A lone tyrosine sits among leucines and an isoleucine at the binding site on the sporulation protein YqfC of Eubacteriales, on a surface made of strands and their connecting loops. The binder is a 63-residue miniprotein with an N-terminal loop and two helices. Nothing here is measured in a laboratory: structures and outcomes alike are computed predictions.

Target sequence: MKKNKTKNILIKSIKKGLTEGIELPNEIVLNIPLITIIGKNKIVIENFKNIVQYSNENIKVNTSCGIFEIVGKSLFLKELNKNKILIKGILKQFEFM

Starting binder: SYSNMVLLPIEPKSDEERKELIEEAERMIKYLEDKAEKSTDPEDIEFLRAFAQALRRNKERLQ

The predicted pose of the binder on its target:
């Protein structure tokens, strides 16, 4: 069983959209972070809330799904705006905390 | 809005790590402020400057 009422409501909304052929609520779709990992040297994070910690070895990004942590070496932000972060470097570990 | 961005501090384990964190913050602050100066999107500018300010606060704690 997944965690709490908020996550259960999200799952129900997704199943309803798929079953009935209707669009998912925009707030739910737009609030979910999209995290793309390309090889071992790039991560793209979209739909994040804010940055919580930054160094060349550790980056933490707050999202609607929790804090996403990247651990590595020589990390830097190649592209950065309110909607998108492109992180490059030597990626060692990443996880939701 | 981004005016209250707070970055968790990193506690250095040595004087060498402290110096590296300060230098890293200085480079990133310069990058963010330069990017904000060249941007035309008000929300991006606010975000970039808030991030730079948070880094500056943490850098001052290290000094």
């Amino acid at each position: 069983m997944k965690k709490n009422k908020t996550k259960n409501i999200l799952i129900k909304s997704i199943k309803k959209g798929l079953t009935e052929g209707i669009e998912l609520p925009n707030e739910i779709v737009l609030n979910i972070p999209l995290i793309t990992i390309i090889g071992k040297n790039k991560i793209v994070i979209e739909n994040f809330k804010n940055i919580v910690q930054y160094s060349n070895e550790n980056i933490k990004v707050n999202t609607s799904c929790g804090i996403f942590e990247i651990v590595g070496k020589s990390l830097f932000l190649k592209e950065l705006n309110k909607n998108k972060i492109l992180i490059k470097g030597i990626l060692k570990q990443f996880e939701f905390m | 809005s981004y005016s209250n961005m707070v970055l968790l501090p990193i506690e250095p384990k040595s004087d060498e790590e402290r110096k590296e964190l300060i230098e890293e913050a200085e480079r990133m602050i310069k990058y963010l402020e330069d990017k904000a100066e060249k941007s035309t999107d008000p929300e991006d500018i606010e975000f970039l400057r808030a991030f730079a300010q948070a880094l500056r606060r943490n850098k001052e704690r290290l000094q």

Each step mutates the reference, meaning the best binder so far, which is initially the starting design.

## Step 1: D44N

Binder Asp44, in helix 2, rests against target Asn81, hydrogen-bonds to the Lys82 backbone and forms a salt bridge with that lysine. After D44N, predicted binding moves neither up nor down appreciably, and the reference stands. The neutral amide keeps the packing and hydrogen bond, while the salt bridge disappears, as does binder Lys35's contact with target Leu80. This charge pair therefore seems dispensable, perhaps because binder Asp41 also pairs with Lys82.

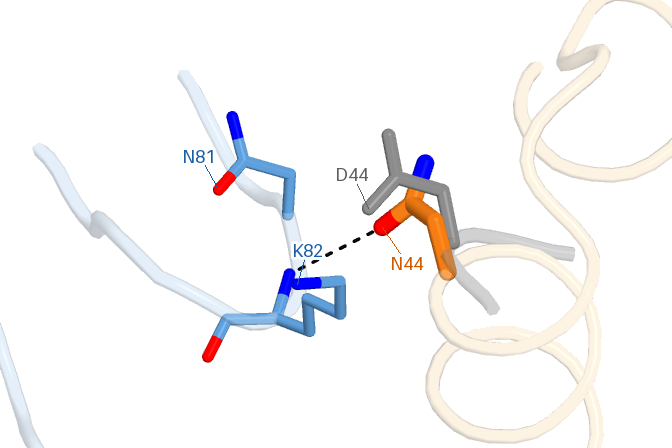
D44N, with the old side chain in gray, the new one in orange, and target Asn81 and Lys82 in blue. Only one of the repeated predictions is pictured each time, with dashes for its possible hydrogen bonds; the discussion ignores those that don't recur across predictions.

## Step 2: M28A+D34E

In helix 1, binder Met28 lies against target Tyr54 and Leu77, whereas binder Asp34 has no lasting partner on the target. With M28A+D34E included, the binder is expected to underperform the reference. Ala28 reaches Tyr54 but not Leu77, Glu34 remains unengaged, and binder Tyr2 leaves target Lys82. Reduced hydrophobic coverage is the likelier cause, although the mutations are not tested separately.

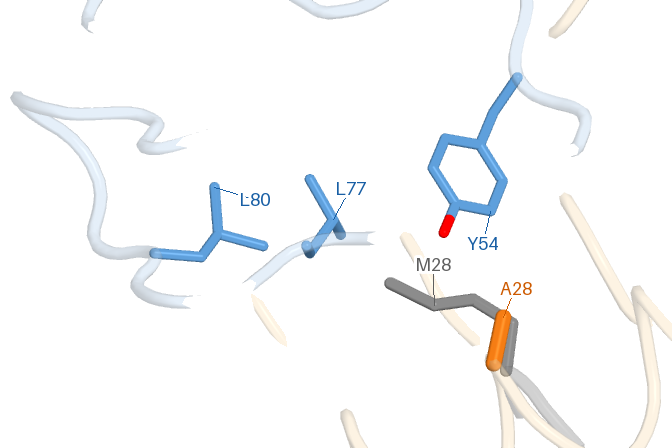
M28A beside target Tyr54, Leu77 and Leu80.

## Step 3: E24I

Binder Glu24, in helix 1, contacts target Ser55 and Asn56 and hydrogen-bonds to the Asn56 backbone. The E24I variant's modelled binding falls far short of the reference. The binder can no longer be placed reliably on the target. Isoleucine's side chain cannot accept a hydrogen bond, so it may leave this polar stretch of backbone unsatisfied.

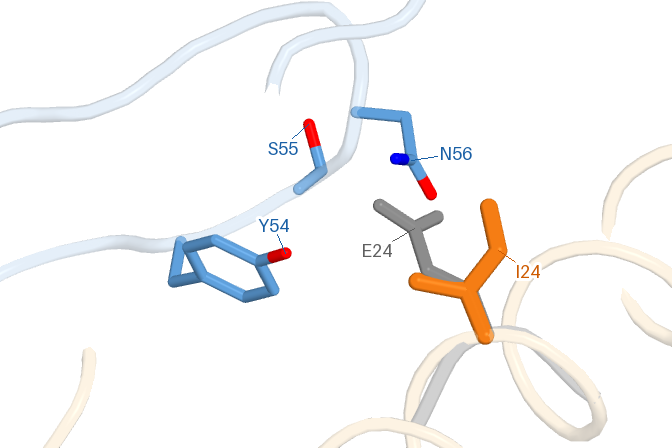
E24I, overlaid on the reference pose, near target Tyr54, Ser55 and Asn56.

## Step 4: R27Q

Binder Arg27, also in helix 1, makes no persistent contact with the target. The computed change in binding for R27Q is essentially none, and the mutation is not kept. Gln27 is equally unengaged, which probably explains the tolerance. A new contact between binder Tyr31 and target Phe76 brings no evident benefit.

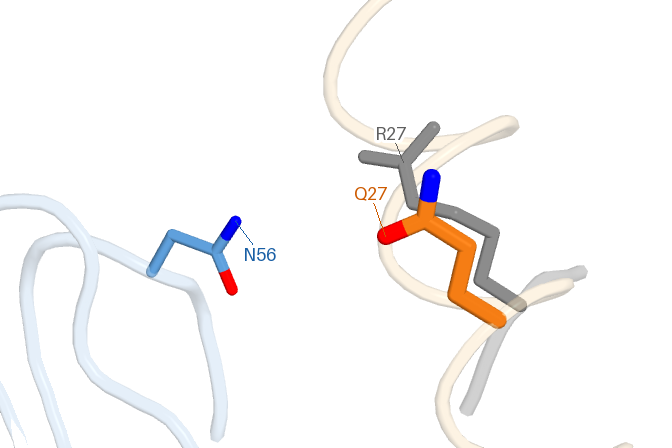
R27Q near target Asn56.

## Step 5: P9N

Pro9, in the binder's N-terminal loop, only grazes target Gln53. In the presence of P9N, predicted binding appears greatly diminished. No trustworthy arrangement of the complex emerges, and so marginal a contact does not explain the loss. Proline restricts its own backbone and may hold the neighbouring residues in a shape that fits the target.

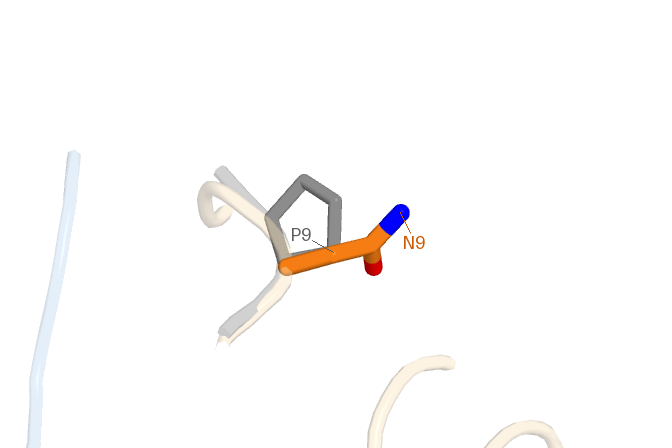
P9N, with no target residue close enough to be drawn.

## Step 6: E24R

E24R reverses the charge of the binder glutamate that meets target Ser55 and Asn56. Per the model, binding moves sharply downward from the reference. Arg24 nevertheless contacts and hydrogen-bonds to target Tyr54 and Asn56, and bonds to the backbones of Ser55 and Leu75. Binder Tyr31 and Leu32 replace Lys35 against target Leu80, while binder Ile10 and Met28 lose target Gln53 and Leu77, respectively. The new bonds apparently cannot make up for the missing glutamate and the rearranged packing. Like isoleucine, arginine lacks a side-chain acceptor for the Asn56 backbone.

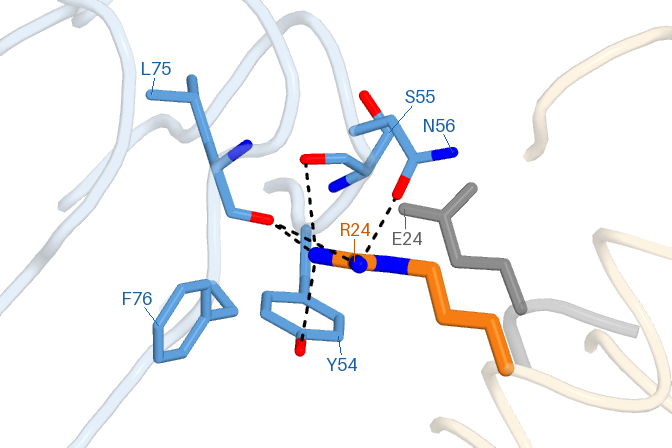
E24R among target Tyr54, Ser55, Asn56, Leu75 and Phe76.

## Step 7: L8A+K35A

Leu8, in the binder's loop, shares a backbone-to-backbone hydrogen bond with target Val52 and leans on Val52 and Gln53. Binder Lys35, in helix 1, touches target Leu80. Carrying L8A+K35A, the binder is predicted to trail the reference. Ala8 retains the hydrogen bond and the Gln53 contact but stops packing against Val52. Ala35 is disengaged, and binder Ile10 loses Gln53. Either truncation could be responsible, since both remove nonpolar contact.

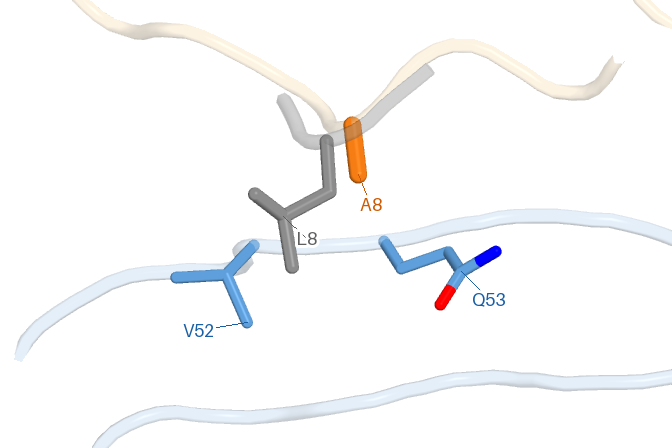
L8A beside target Val52 and Gln53.

## Step 8: L8F+D44E

This pair enlarges binder Leu8, which lies on target Val52 and Gln53, and lengthens binder Asp44, which meets target Asn81 and Lys82. The L8F+D44E variant's computed binding is far weaker than that of the reference. Its placement is too uncertain for contacts to be read. The ring may fit poorly, or the longer acid may miss the Lys82 backbone, but this step alone cannot distinguish them.

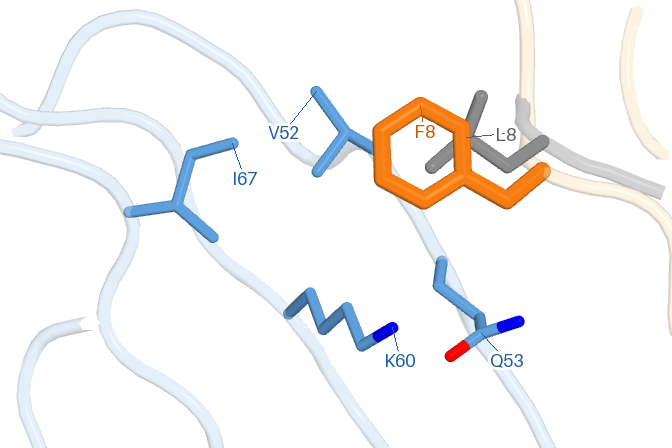
L8F with target Val52, Gln53, Lys60 and Ile67.

## Step 9: I10P

Ile10, in the binder's loop, covers target Gln53 and Ser55. For I10P, the predicted change in binding is a decrease. Pro10 has no stable contact with the target, although binder Glu24 gains a hydrogen bond to target Asn56. Proline's ring folds back onto the main chain, and probably lacks the reach to cover this strand.

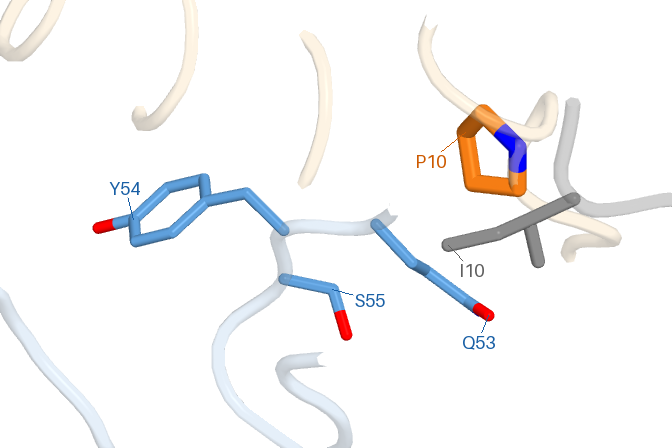
I10P near target Gln53, Tyr54 and Ser55.

## Step 10: L8F

Binder Leu8, the partner of target Val52 and Gln53, now becomes phenylalanine without an accompanying mutation. With L8F present, modelled binding appears diminished. Phe8 keeps the backbone bond and packing with Val52 but loses Gln53, suggesting that a flat ring fits less well than a branched aliphatic chain. The loss is milder than in step 8, so D44E probably contributes there.

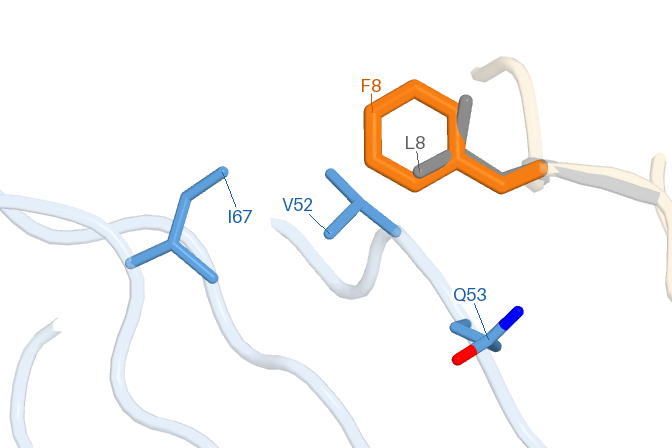
L8F beside target Val52, Gln53 and Ile67.

## Step 11: Y2E+L7K

In the binder's loop, Tyr2 touches target Lys82, and Leu7 nestles against target Ile51 and Val52. After Y2E+L7K, predicted binding moves far below the reference. The model finds no dependable docking. A charged lysine on that hydrophobic pair is a plausible cause, though removing the tyrosine may also matter.

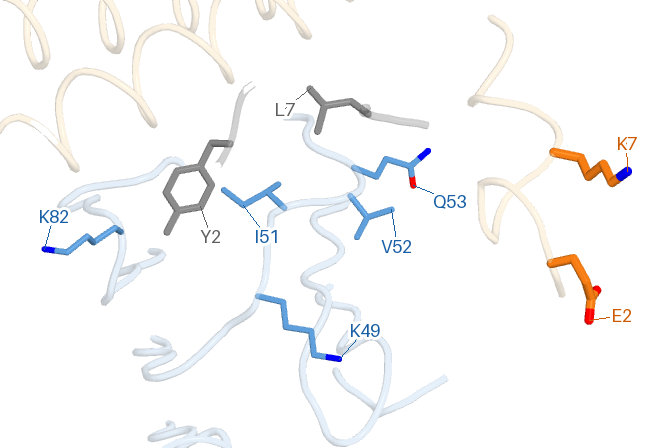
Y2E+L7K, overlaid on the reference pose, with target Lys49, Ile51, Val52, Gln53 and Lys82.

## Step 12: L8I+E17R

Binder Leu8 sits on target Val52 and Gln53, while binder Glu17, in helix 1, has no regular contact across the interface. With L8I+E17R included, the binder is expected to outbind the reference, and this variant takes its place. Ile8 preserves the backbone bond and all of leucine's packing partners. Arg17 hydrogen-bonds to target Asn56 and lies against Glu57, forming a salt bridge with it. Replacing an acid with a long cation near Glu57 plausibly explains the gain, but neither mutation is isolated.

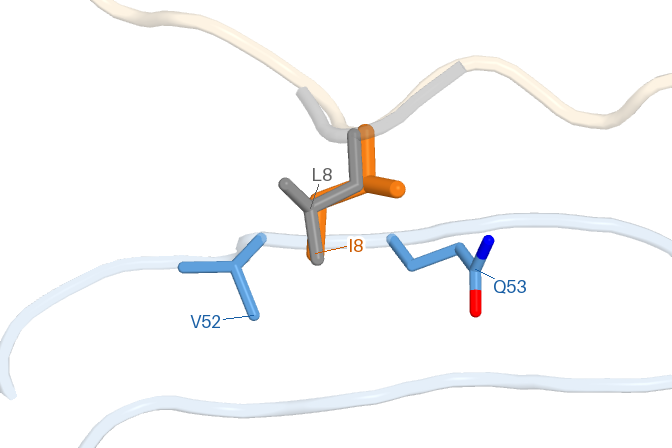
L8I against target Val52 and Gln53.

## Step 13: L7R+E43F

In the new reference, binder Leu7 still contacts target Ile51 and Val52, and binder Glu43, in helix 2, touches target Lys82 and pairs with its charge. The L7R+E43F variant greatly underperforms the reference in predicted binding. No reliable complex is obtained. Placing charge on a hydrophobic patch and removing a salt bridge could each contribute.

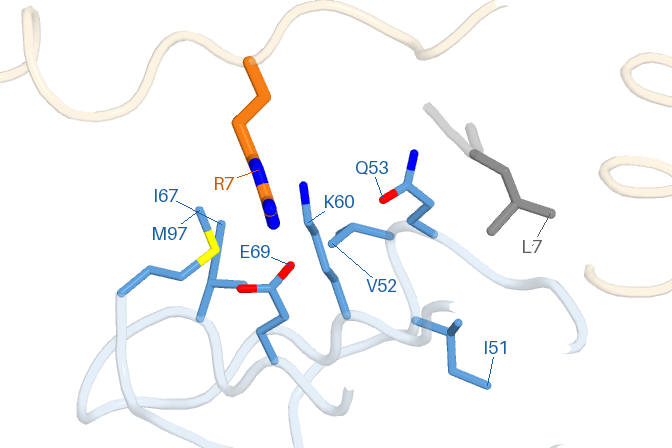
L7R, overlaid on the reference pose, with nearby target residues including Ile51, Val52 and Gln53.

## Step 14: Y31W

Binder Tyr31, in helix 1, hydrogen-bonds to the backbone of target Lys78 in the current reference. The computed change in binding for Y31W is an increase, so it is carried forward with L8I+E17R. Trp31 gives up that bond and spreads across target Leu77, Lys78, Glu79 and Leu80. The broader indole surface seems to outweigh both this loss and that of a hydrogen bond between binder Glu24 and target Tyr54.

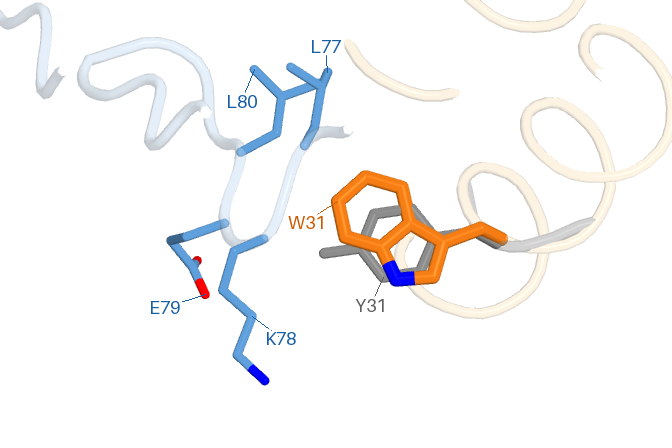
Y31W along target Leu77, Lys78, Glu79 and Leu80.

## Step 15: L7A+E43L

This pair shortens binder Leu7, which lies on target Ile51 and Val52, and neutralizes binder Glu43, which rests against target Lys82. In the presence of L7A+E43L, predicted binding appears severely reduced. The binder's position is again unresolved. Alanine adds no charge, so loss of leucine's packing is an explanation that fits all the position 7 variants, although each carries a second mutation.

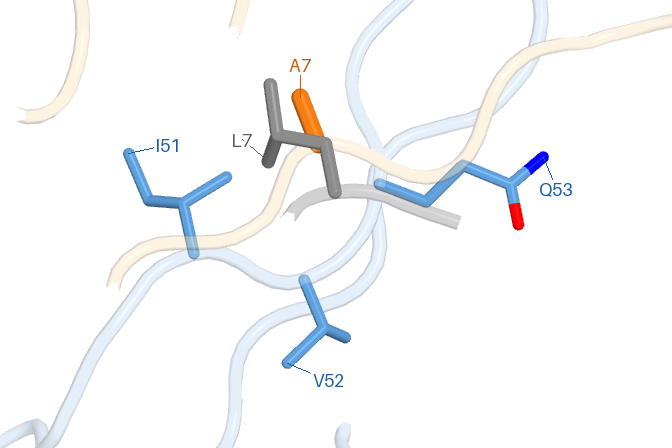
L7A near target Ile51, Val52 and Gln53.

## Step 16: F47N

Binder Phe47 projects from helix 2 into a group formed by target Phe48, Leu80, Asn81 and Lys82. According to the model, binding after F47N drops steeply relative to the reference. No convincing bound structure remains. A small polar amide presumably cannot fill the space or bury the nonpolar surface that the ring does.

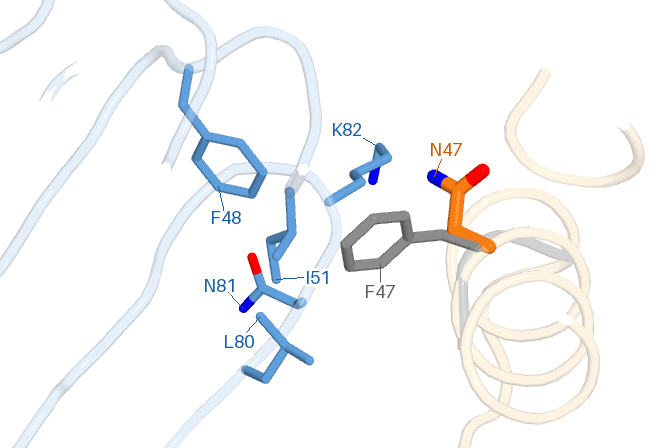
F47N, overlaid on the reference pose, among target Phe48, Ile51, Leu80, Asn81 and Lys82.

## Step 17: Y2F+F51R

Binder Tyr2 now only brushes target Lys49 and Lys82, whereas binder Phe51, in helix 2, sits among target Ile51, Tyr54, Leu77 and Leu80. With Y2F+F51R, the binder is predicted to fall far behind the reference, which is retained. The variant cannot be docked with any certainty. Charge in the hydrophobic centre is a likelier cause than a missing peripheral hydroxyl, though the two are not separated.

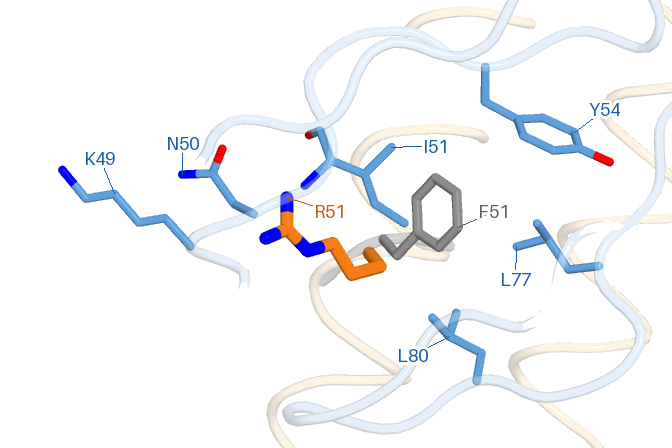
F51R, overlaid on the reference pose, with target residues including Ile51, Tyr54, Leu77 and Leu80.

## The resulting design and the target's preferences

The best design overall carries L8I+E17R+Y31W. It is predicted to bind far better than the starting design, and its interface is modelled with confidence.

Final binder: SYSNMVLIPIEPKSDERRKELIEEAERMIKWLEDKAEKSTDPEDIEFLRAFAQALRRNKERLQ

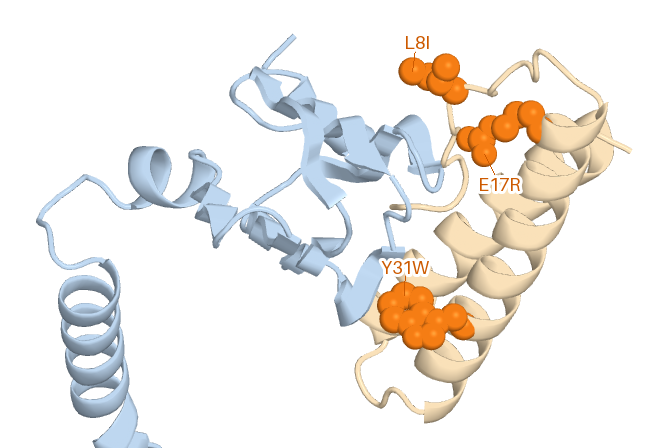
The final complex, with the target in pale blue, the binder in pale orange and the side chains changed by L8I+E17R+Y31W as orange spheres.

The predictions favor large nonpolar side chains over the target's hydrophobic face, formed by Phe48, Ile51, Tyr54, Leu77 and Leu80. Binder Phe47 and Phe51 cover it together with Met28 and Leu48, and tryptophan at position 31 extends the coverage. Along the target strand from Ile51 to Ser55, they favor a binder loop with Leu7, a branched aliphatic residue at position 8 whose backbone bonds to target Val52, then Pro9 and Ile10.

At the polar margins, the favored binder keeps Glu24 against the target's Asn56 backbone and offers Arg17 to target Glu57, although that arginine is tested only alongside Ile8. Binder Asp41, Glu43 and Asp44 surround target Lys82. Asparagine is tolerated at position 44, which suggests that length matters more there than charge, and glutamine is tolerated at the unengaged position 27.

The predictions argue against isoleucine or arginine at position 24, asparagine at 9 or 47, phenylalanine at 8 and proline at 10. With less certainty, because the evidence comes from paired mutations, they also discourage charge at 7 or 51, a longer acid at 44, and truncation to alanine at 7, 8 or 28.